A tryptophan sat in a loop of the target, a general porin from Microbulbifer, among tyrosines and many acidic side chains. The binder facing it was a nanobody of 118 residues. No binding measurements enter this account: every structure and outcome is a prediction.

Target sequence: MRFKLAALPLMLLAATAGAEEYNSFTKSKYTNLENDADRFTIGSQYFFSGKETLGPLKEFEYINKVSNIYGDFSHYNEGSEDSDIFTVGGEYFASNGIVLGAQLADWGEENIDTLSIGYLFTPNFLVSLEHEDNDSDNELSVNARYNHQLNATDYIGFDFSVDEEFDTRSLSSKYFTHLGGEQYLTAELAYVSYDEGDDYWKLGTEYFFTQRTSVGFTLDENEEFKLGMNHFFNRNFAVEAAYISNTDSDDDYDTYQIGMTVQL

Starting nanobody: QVQLVEYGGGSVQAGGYLRLSCVASGSILVFEELGWYRQAPGKERELVASIIFGGGTKYADSVKGRFTISRDNAKNTVYLQMNSLKPEDTAVYYCAADLDADLKVRYWGQGTQVTVSS

In silico complex, binder last:
Amino acid sequence: MRFKLAALPLMLLAATAGAEEYNSFTKSKYTNLENDADRFTIGSQYFFSGKETLGPLKEFEYINKVSNIYGDFSHYNEGSEDSDIFTVGGEYFASNGIVLGAQLADWGEENIDTLSIGYLFTPNFLVSLEHEDNDSDNELSVNARYNHQLNATDYIGFDFSVDEEFDTRSLSSKYFTHLGGEQYLTAELAYVSYDEGDDYWKLGTEYFFTQRTSVGFTLDENEEFKLGMNHFFNRNFAVEAAYISNTDSDDDYDTYQIGMTVQL
Amino acid sequence: QVQLVEYGGGSVQAGGYLRLSCVASGSILVFEELGWYRQAPGKERELVASIIFGGGTKYADSVKGRFTISRDNAKNTVYLQMNSLKPEDTAVYYCAADLDADLKVRYWGQGTQVTVSS
């Protein structure tokens, strides 16, 4: 008697097609700004189980479900002044659907500690409660993540957040599609609503010429744009570069970024 | 979250001056943008001036040449020097700071009243 293979071949193809697996991600970025200012960031994240790519080597499922730890360091400089931020944290995904998170951040003169508890109602729906505590005050927020699979490869995901005073509400969305061959497209929207002041929005898109090479563009409410590229030289190492400026002809700044990623 | 506290509001006669200060509870170098907003009774909050990390400054047309935004990174303080004040400048002035993130996370001060008598 033969097993019913229709579900098995589809699952096996999904598990093996276009997939690479990684446990460790180390990223660094240098940003050169005007007025003698720069930023440097380096961070690393380790996942206790392998994370599978969706085709492009930088693209992974919308909702993470793997326990992890991370740390990063940022150095901000302008003229004779500088400031450092250190962050460490982790997430624990229990088999019963409970998700616990903790983060410690040192802003030099202020510590910011975050605790979270969430629940994966399904693999595609996560709701979390987050408590942020600093030296002066605390804040509570509710976050929800929802992923909708359009087919075996394509998705549209959503993130919603609101703080306890309902002063700030955010919605973001990401659309991911396989165009055919090794080509992919992403589109992103972010919108932040404030009780006071103008709302903020940001749009972005990234086109993948191959699983290893892409170009991207973003534009936001302030008319700031970013033009970027990313390239994996092998399955483990990528470089990115970006140019940031403003479409308003009265703004005359130029910002340059270069970054590296190591994935193991 | 970061705390912002405004100082220096008050009442002045038209043609006078005031200097507002906004003191942050942490380093202001980590913010992508720092700004002053104002809100007159019955009106929406509007940008007055902003200063960008590593970048320039922006001013509302109604205040250009009269107001100056500046900062002292060592004191974690941003200033608004308001000269040649007009009755139309009467408002609650708010400090704002945008954190450097994929989405700008904005923090607000509680505001300080500025009143300009004719």

Numbering runs sequentially along each chain, without an antibody scheme. Edited residues are the binder's, and the partners they contact are the target's. At the start, CDR1 lay against the target's Y76, I85 and that tryptophan, W107; CDR2 met L33, N35 and R39; and CDR3 reached W107, Y194 and Y200. Each variant was compared with the working design, the best so far.

## Variant 1

The edits were V30K in CDR1, F53P in CDR2 and V105I in CDR3. V30 had rested on target Y76, I85 and W107, and F53 on a patch including L33, R39 and Y76; V105 had no stable partner. The variant was less likely to bind, by the model, and was dropped. It could not be placed reliably, perhaps because two nonpolar contacts were disturbed together.

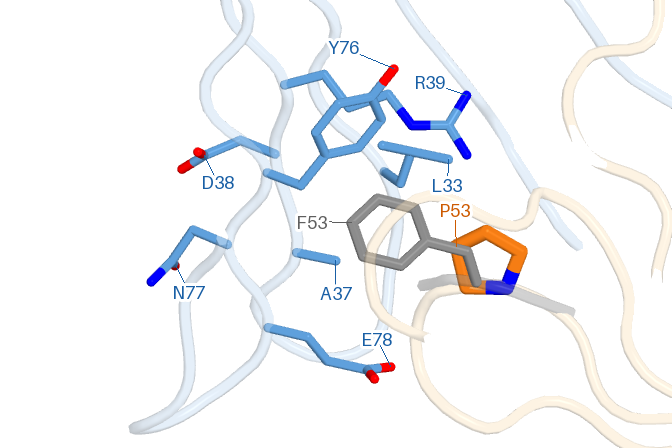
F53P, overlaid on the earlier pose near target L33, R39 and Y76, with the old side chain gray, the new one orange and target residues blue. Here and below, any dashes link polar atoms that lie close in one sampled model; the text goes by what most predictions agree on, which may be fewer bonds.

## Variant 2

K58Y changed a CDR2 lysine that grazed target N246 and D251, while D98L and A101Y changed CDR3 residues without lasting contacts. These edits were expected to reduce affinity and were discarded. The binding position became uncertain, which such faint original contacts do not explain.

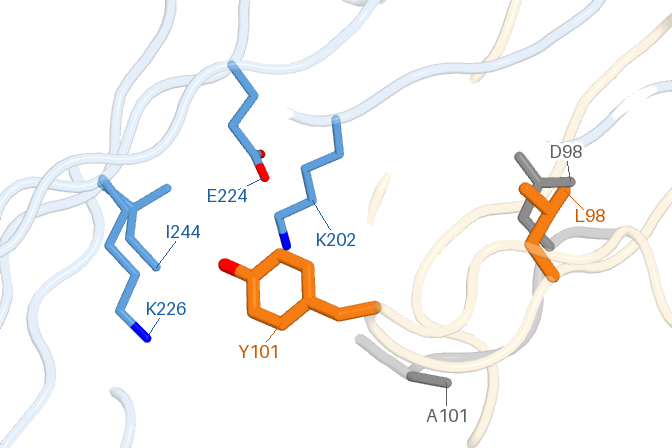
A101Y and D98L near target K202, E224 and K226.

## Variant 3

V30Y enlarged the valine beside target W107, G55T replaced a glycine whose backbone hydrogen-bonded to N35, and D102E lengthened a residue brushing K202. Predicted affinity fell sharply, so the starting design stayed. No dependable arrangement emerged; tyrosine may have crowded the aromatic patch.

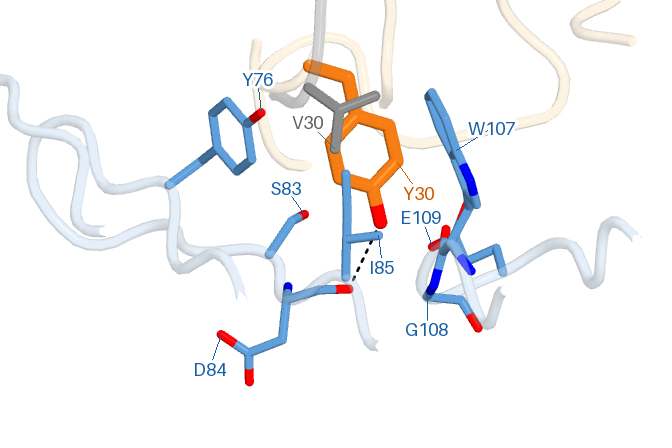
V30Y near target Y76, I85 and W107.

## Variant 4

E33K reversed a CDR1 charge just touching target N222. F53P removed the ring lying against L33, R39 and Y76, and G56R replaced a glycine skimming N35. This combination was expected to enhance affinity and became the working design.

R56 formed a salt bridge with target D251 and leaned on Y253. P53 retained contact with R39, and K33 had no regular partner. Added positive charge plausibly suited this acidic surface, though no edit was isolated.

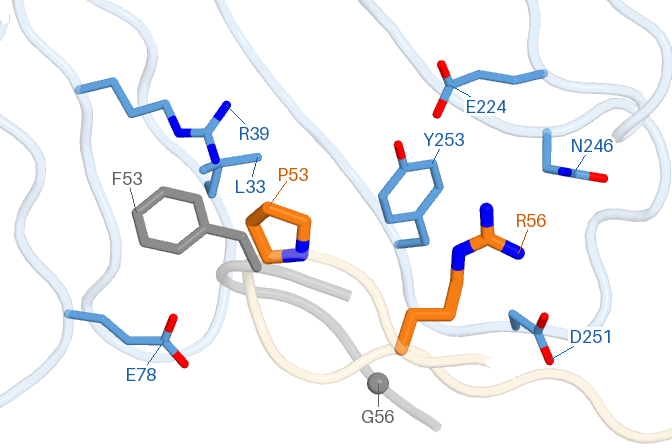
F53P and G56R near target R39, D251 and Y253.

## Variant 5

L29H altered a leucine nestled against target Y76, E81, D82 and S83, with its backbone bonded to R39. V30L enlarged the valine beside W107, and G54E replaced a glycine whose backbone bonded to N35. By the model, binding became much less likely, and the edits were dropped. Placement was unreliable; reshaping CDR1 or bringing glutamate toward an acidic target could have been responsible.

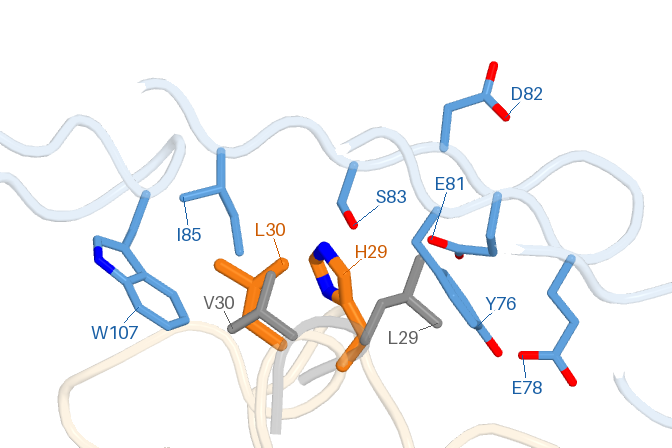
L29H and V30L near target Y76, S83 and W107.

## Variant 6

V30K again replaced the valine on target Y76, I85 and W107, now alongside I52F and V105I, at positions lacking stable contacts. The set was expected to enhance affinity greatly, and all three edits were carried forward.

K30 lay along target I85 and W107, hydrogen-bonded to the W107 backbone and formed a salt bridge with E109. F52 met N222, and I105 met F166. Lysine probably suited this spot because its hydrocarbon stem covered nonpolar surface while its charged tip reached an acid. Yet V30K and V105I had both appeared in variant 1, so their value apparently depended on the surrounding residues.

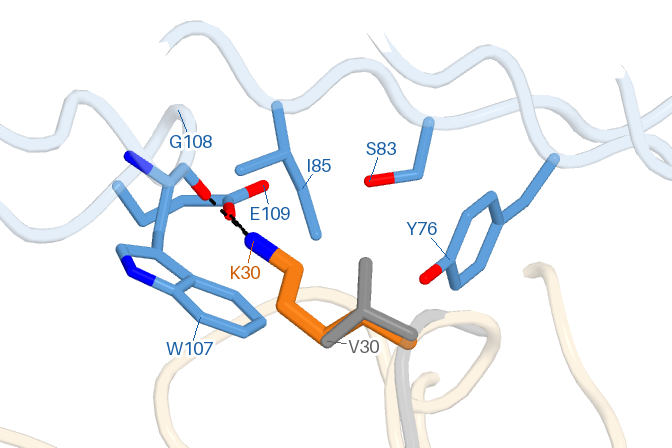
V30K near target I85, W107 and E109.

## Variant 7

P53I replaced a proline contacting target R39 and bonding through its backbone to Y253. G55K filled a position grazing N35 and Y253, and L103F enlarged a leucine against Y200 whose backbone bonded to Y194. The model made this variant less likely to bind, and it was set aside.

I53 reached target L33 and Y76, K55 paired with E78, and F103 preserved the leucine's contacts. However, binder R56 lost its hold on N222 and N246, suggesting that the new contacts came at the price of shifting CDR2.

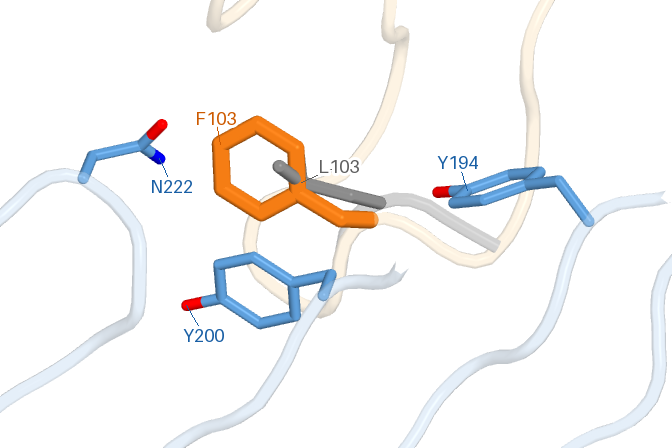
L103F near target Y194, Y200 and N222.

## Variant 8

L29Y enlarged the leucine against target Y76 and S83, and F31E replaced a ring brushing R39. R106V shortened a CDR3 arginine that lay on Y194 and bonded to the E196 backbone. A large reduction in affinity was expected, leaving the working design unchanged. The complex was poorly defined, possibly because both CDR1 and CDR3 lost their fit.

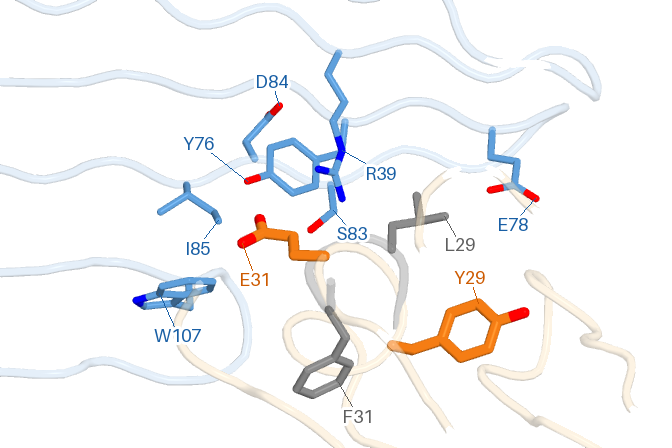
L29Y and F31E, overlaid on the earlier pose near target R39, Y76 and S83.

## Variant 9

G55D and A101M changed residues lightly touching target N35 and Y253, and Y200, respectively. R106P removed the arginine spanning Y194 and E196. This variant was far less likely to bind, by the model, and was not kept.

M101 gained a backbone bond to target Y200. P106 still touched Y194 but lacked the bond to E196, and D55 sat near E78. The missing bond and repulsion between acids were plausible costs.

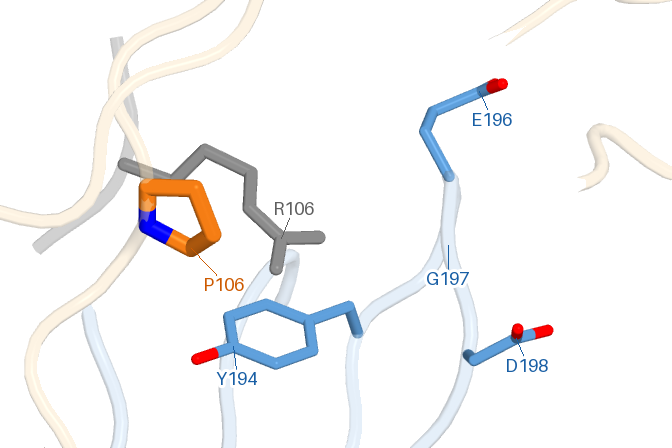
R106P near target Y194, E196 and D198.

## Variant 10

G54T added a side chain where the backbone bonded to target N35. L103P replaced the leucine at Y194 and Y200, and Y107Q removed a binder ring resting on F166. Together they were expected to enhance affinity, giving a new working design.

T54 kept the bond to target N35 and added contact with L33 and Y253. P103 settled against S170, and Q107 had no consistent partner. Binder K104 took over Y194 and Y200, while R56 gained a salt bridge to E223. Threonine may have filled a small space without displacing the backbone.

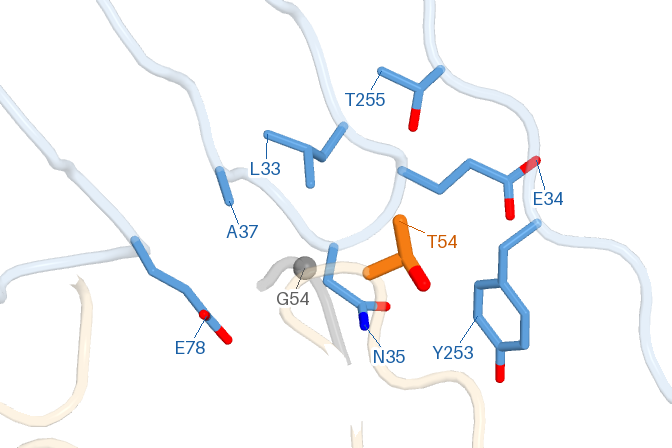
G54T near target L33, N35 and Y253.

## Variant 11

S27E changed a serine whose backbone bonded to target E109, L29F enlarged the leucine against Y76, and T57L replaced a threonine grazing D248. Binding looked much less likely in the model, and none was retained. No trustworthy placement resulted, perhaps reflecting repulsion from E109 or crowding at binder position 29.

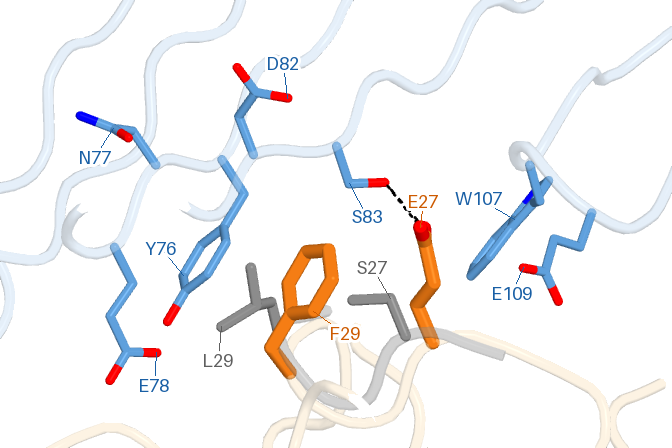
L29F and S27E near target Y76, S83 and E109.

## Variant 12

K58R altered a lysine paired with target E223, L99F enlarged a leucine on W107, and R106A cut back the arginine lying on Y194 and bonding to the E196 and D198 backbone. The edits were expected to reduce affinity steeply and were abandoned. The binder's position was unresolved; alanine's inability to make those bonds was one possible cause.

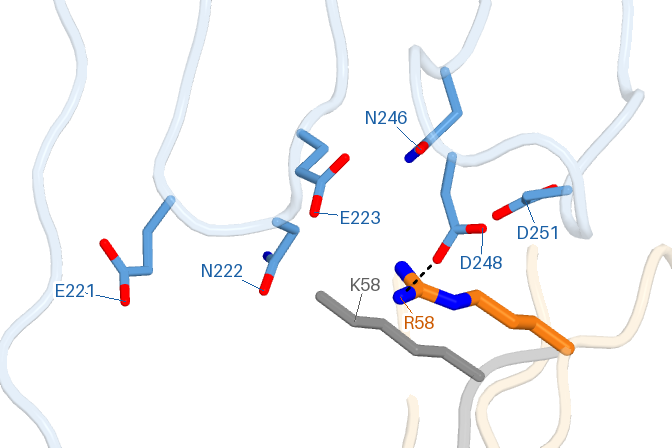
K58R near target E221, E223 and D248.

## Variant 13

K30R replaced the lysine at target W107 and E109. R56D reversed the charge paired with E223 and D248, and R106Y replaced the arginine at Y194. The model rated binding far less likely, so the working design stood. The arrangement was uncertain, but aspartate facing acids was an obvious suspect.

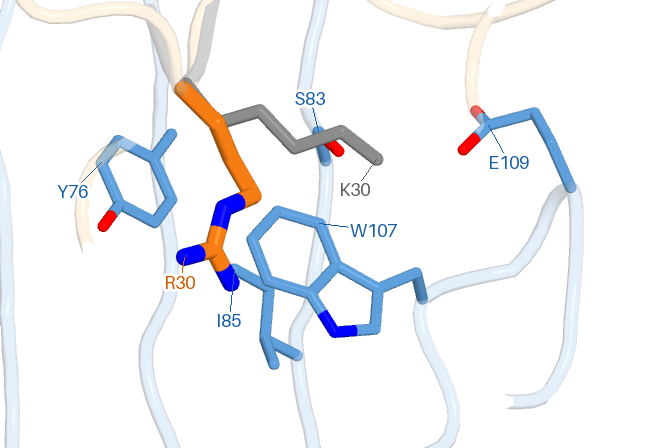
K30R, overlaid on the earlier pose near target I85, W107 and E109.

## Variant 14

P53G replaced a proline now only skimming target L33, N35, R39 and E78. T54I changed the threonine against L33 and Y253, and K104S shortened the lysine at Y194 and Y200. Expected affinity dropped greatly, and the variant was discarded. It lacked a reliable placement, conceivably through a looser CDR2 or lost contact with Y200.

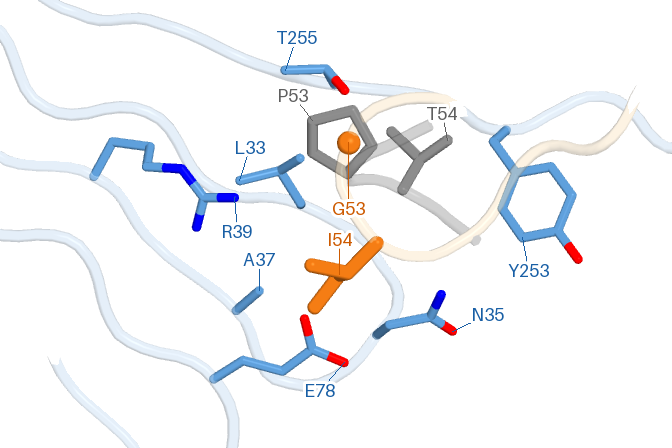
T54I and P53G, overlaid on the earlier pose near target L33, N35 and Y253.

## Variant 15

L29W enlarged the leucine against target Y76 and S83, P53Q replaced the lightly engaged proline, and R106Y again removed the arginine at Y194. This set was much less likely to bind, by the model, and was dropped. The complex was ill defined, as in every variant that put a ring at binder position 29, hinting at limited room there.

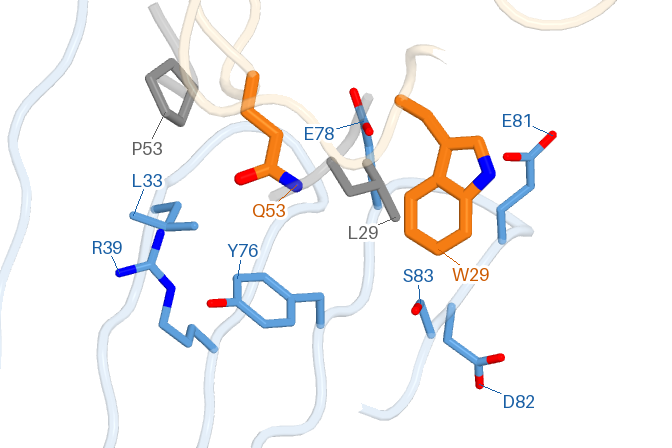
L29W and P53Q near target R39, Y76 and S83.

## What the predictions favored

Variant 10 was the best overall, with a confidently modelled interface and much higher expected affinity than the start. It carried V30K, E33K, I52F, F53P, G54T, G56R, L103P, V105I and Y107Q.

Final nanobody: QVQLVEYGGGSVQAGGYLRLSCVASGSILKFEKLGWYRQAPGKERELVASIFPTGRTKYADSVKGRFTISRDNAKNTVYLQMNSLKPEDTAVYYCAADLDADPKIRQWGQGTQVTVSS

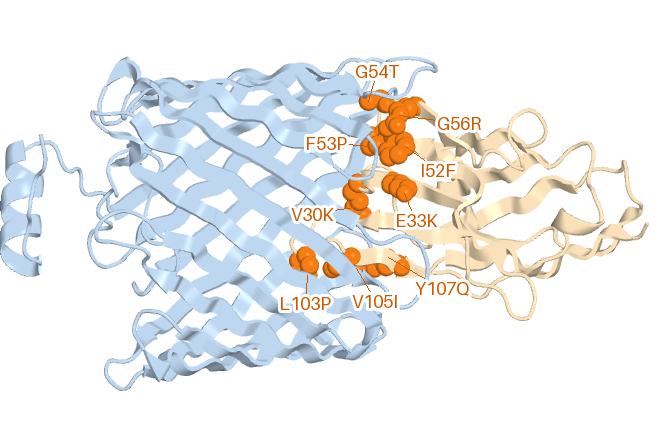
The final complex, with the target pale blue, the binder pale orange and side chains differing from the start as orange spheres.

Because edits always came in groups, preferences at single positions remained inferences. In CDR1, the predictions favored leucine at 29 against target Y76 and S83, and lysine at 30 to cover W107 and reach E109. In CDR2, they favored compact residues at 53 and 54, with arginine at 56 and lysine at 58 facing the acidic region around target E223 and D248. In CDR3, binder L99 supplied nonpolar contact with target W107, while the long side chains of binder K104 and R106 lay against target Y200 and Y194.

The predictions disfavored variants with rings at binder positions 29 or 30, new acids in CDR2, or any tested replacement of R106. Overall, they favored modest nonpolar side chains against the target's aromatic residues, and long basic ones where an acid or backbone oxygen lay within reach.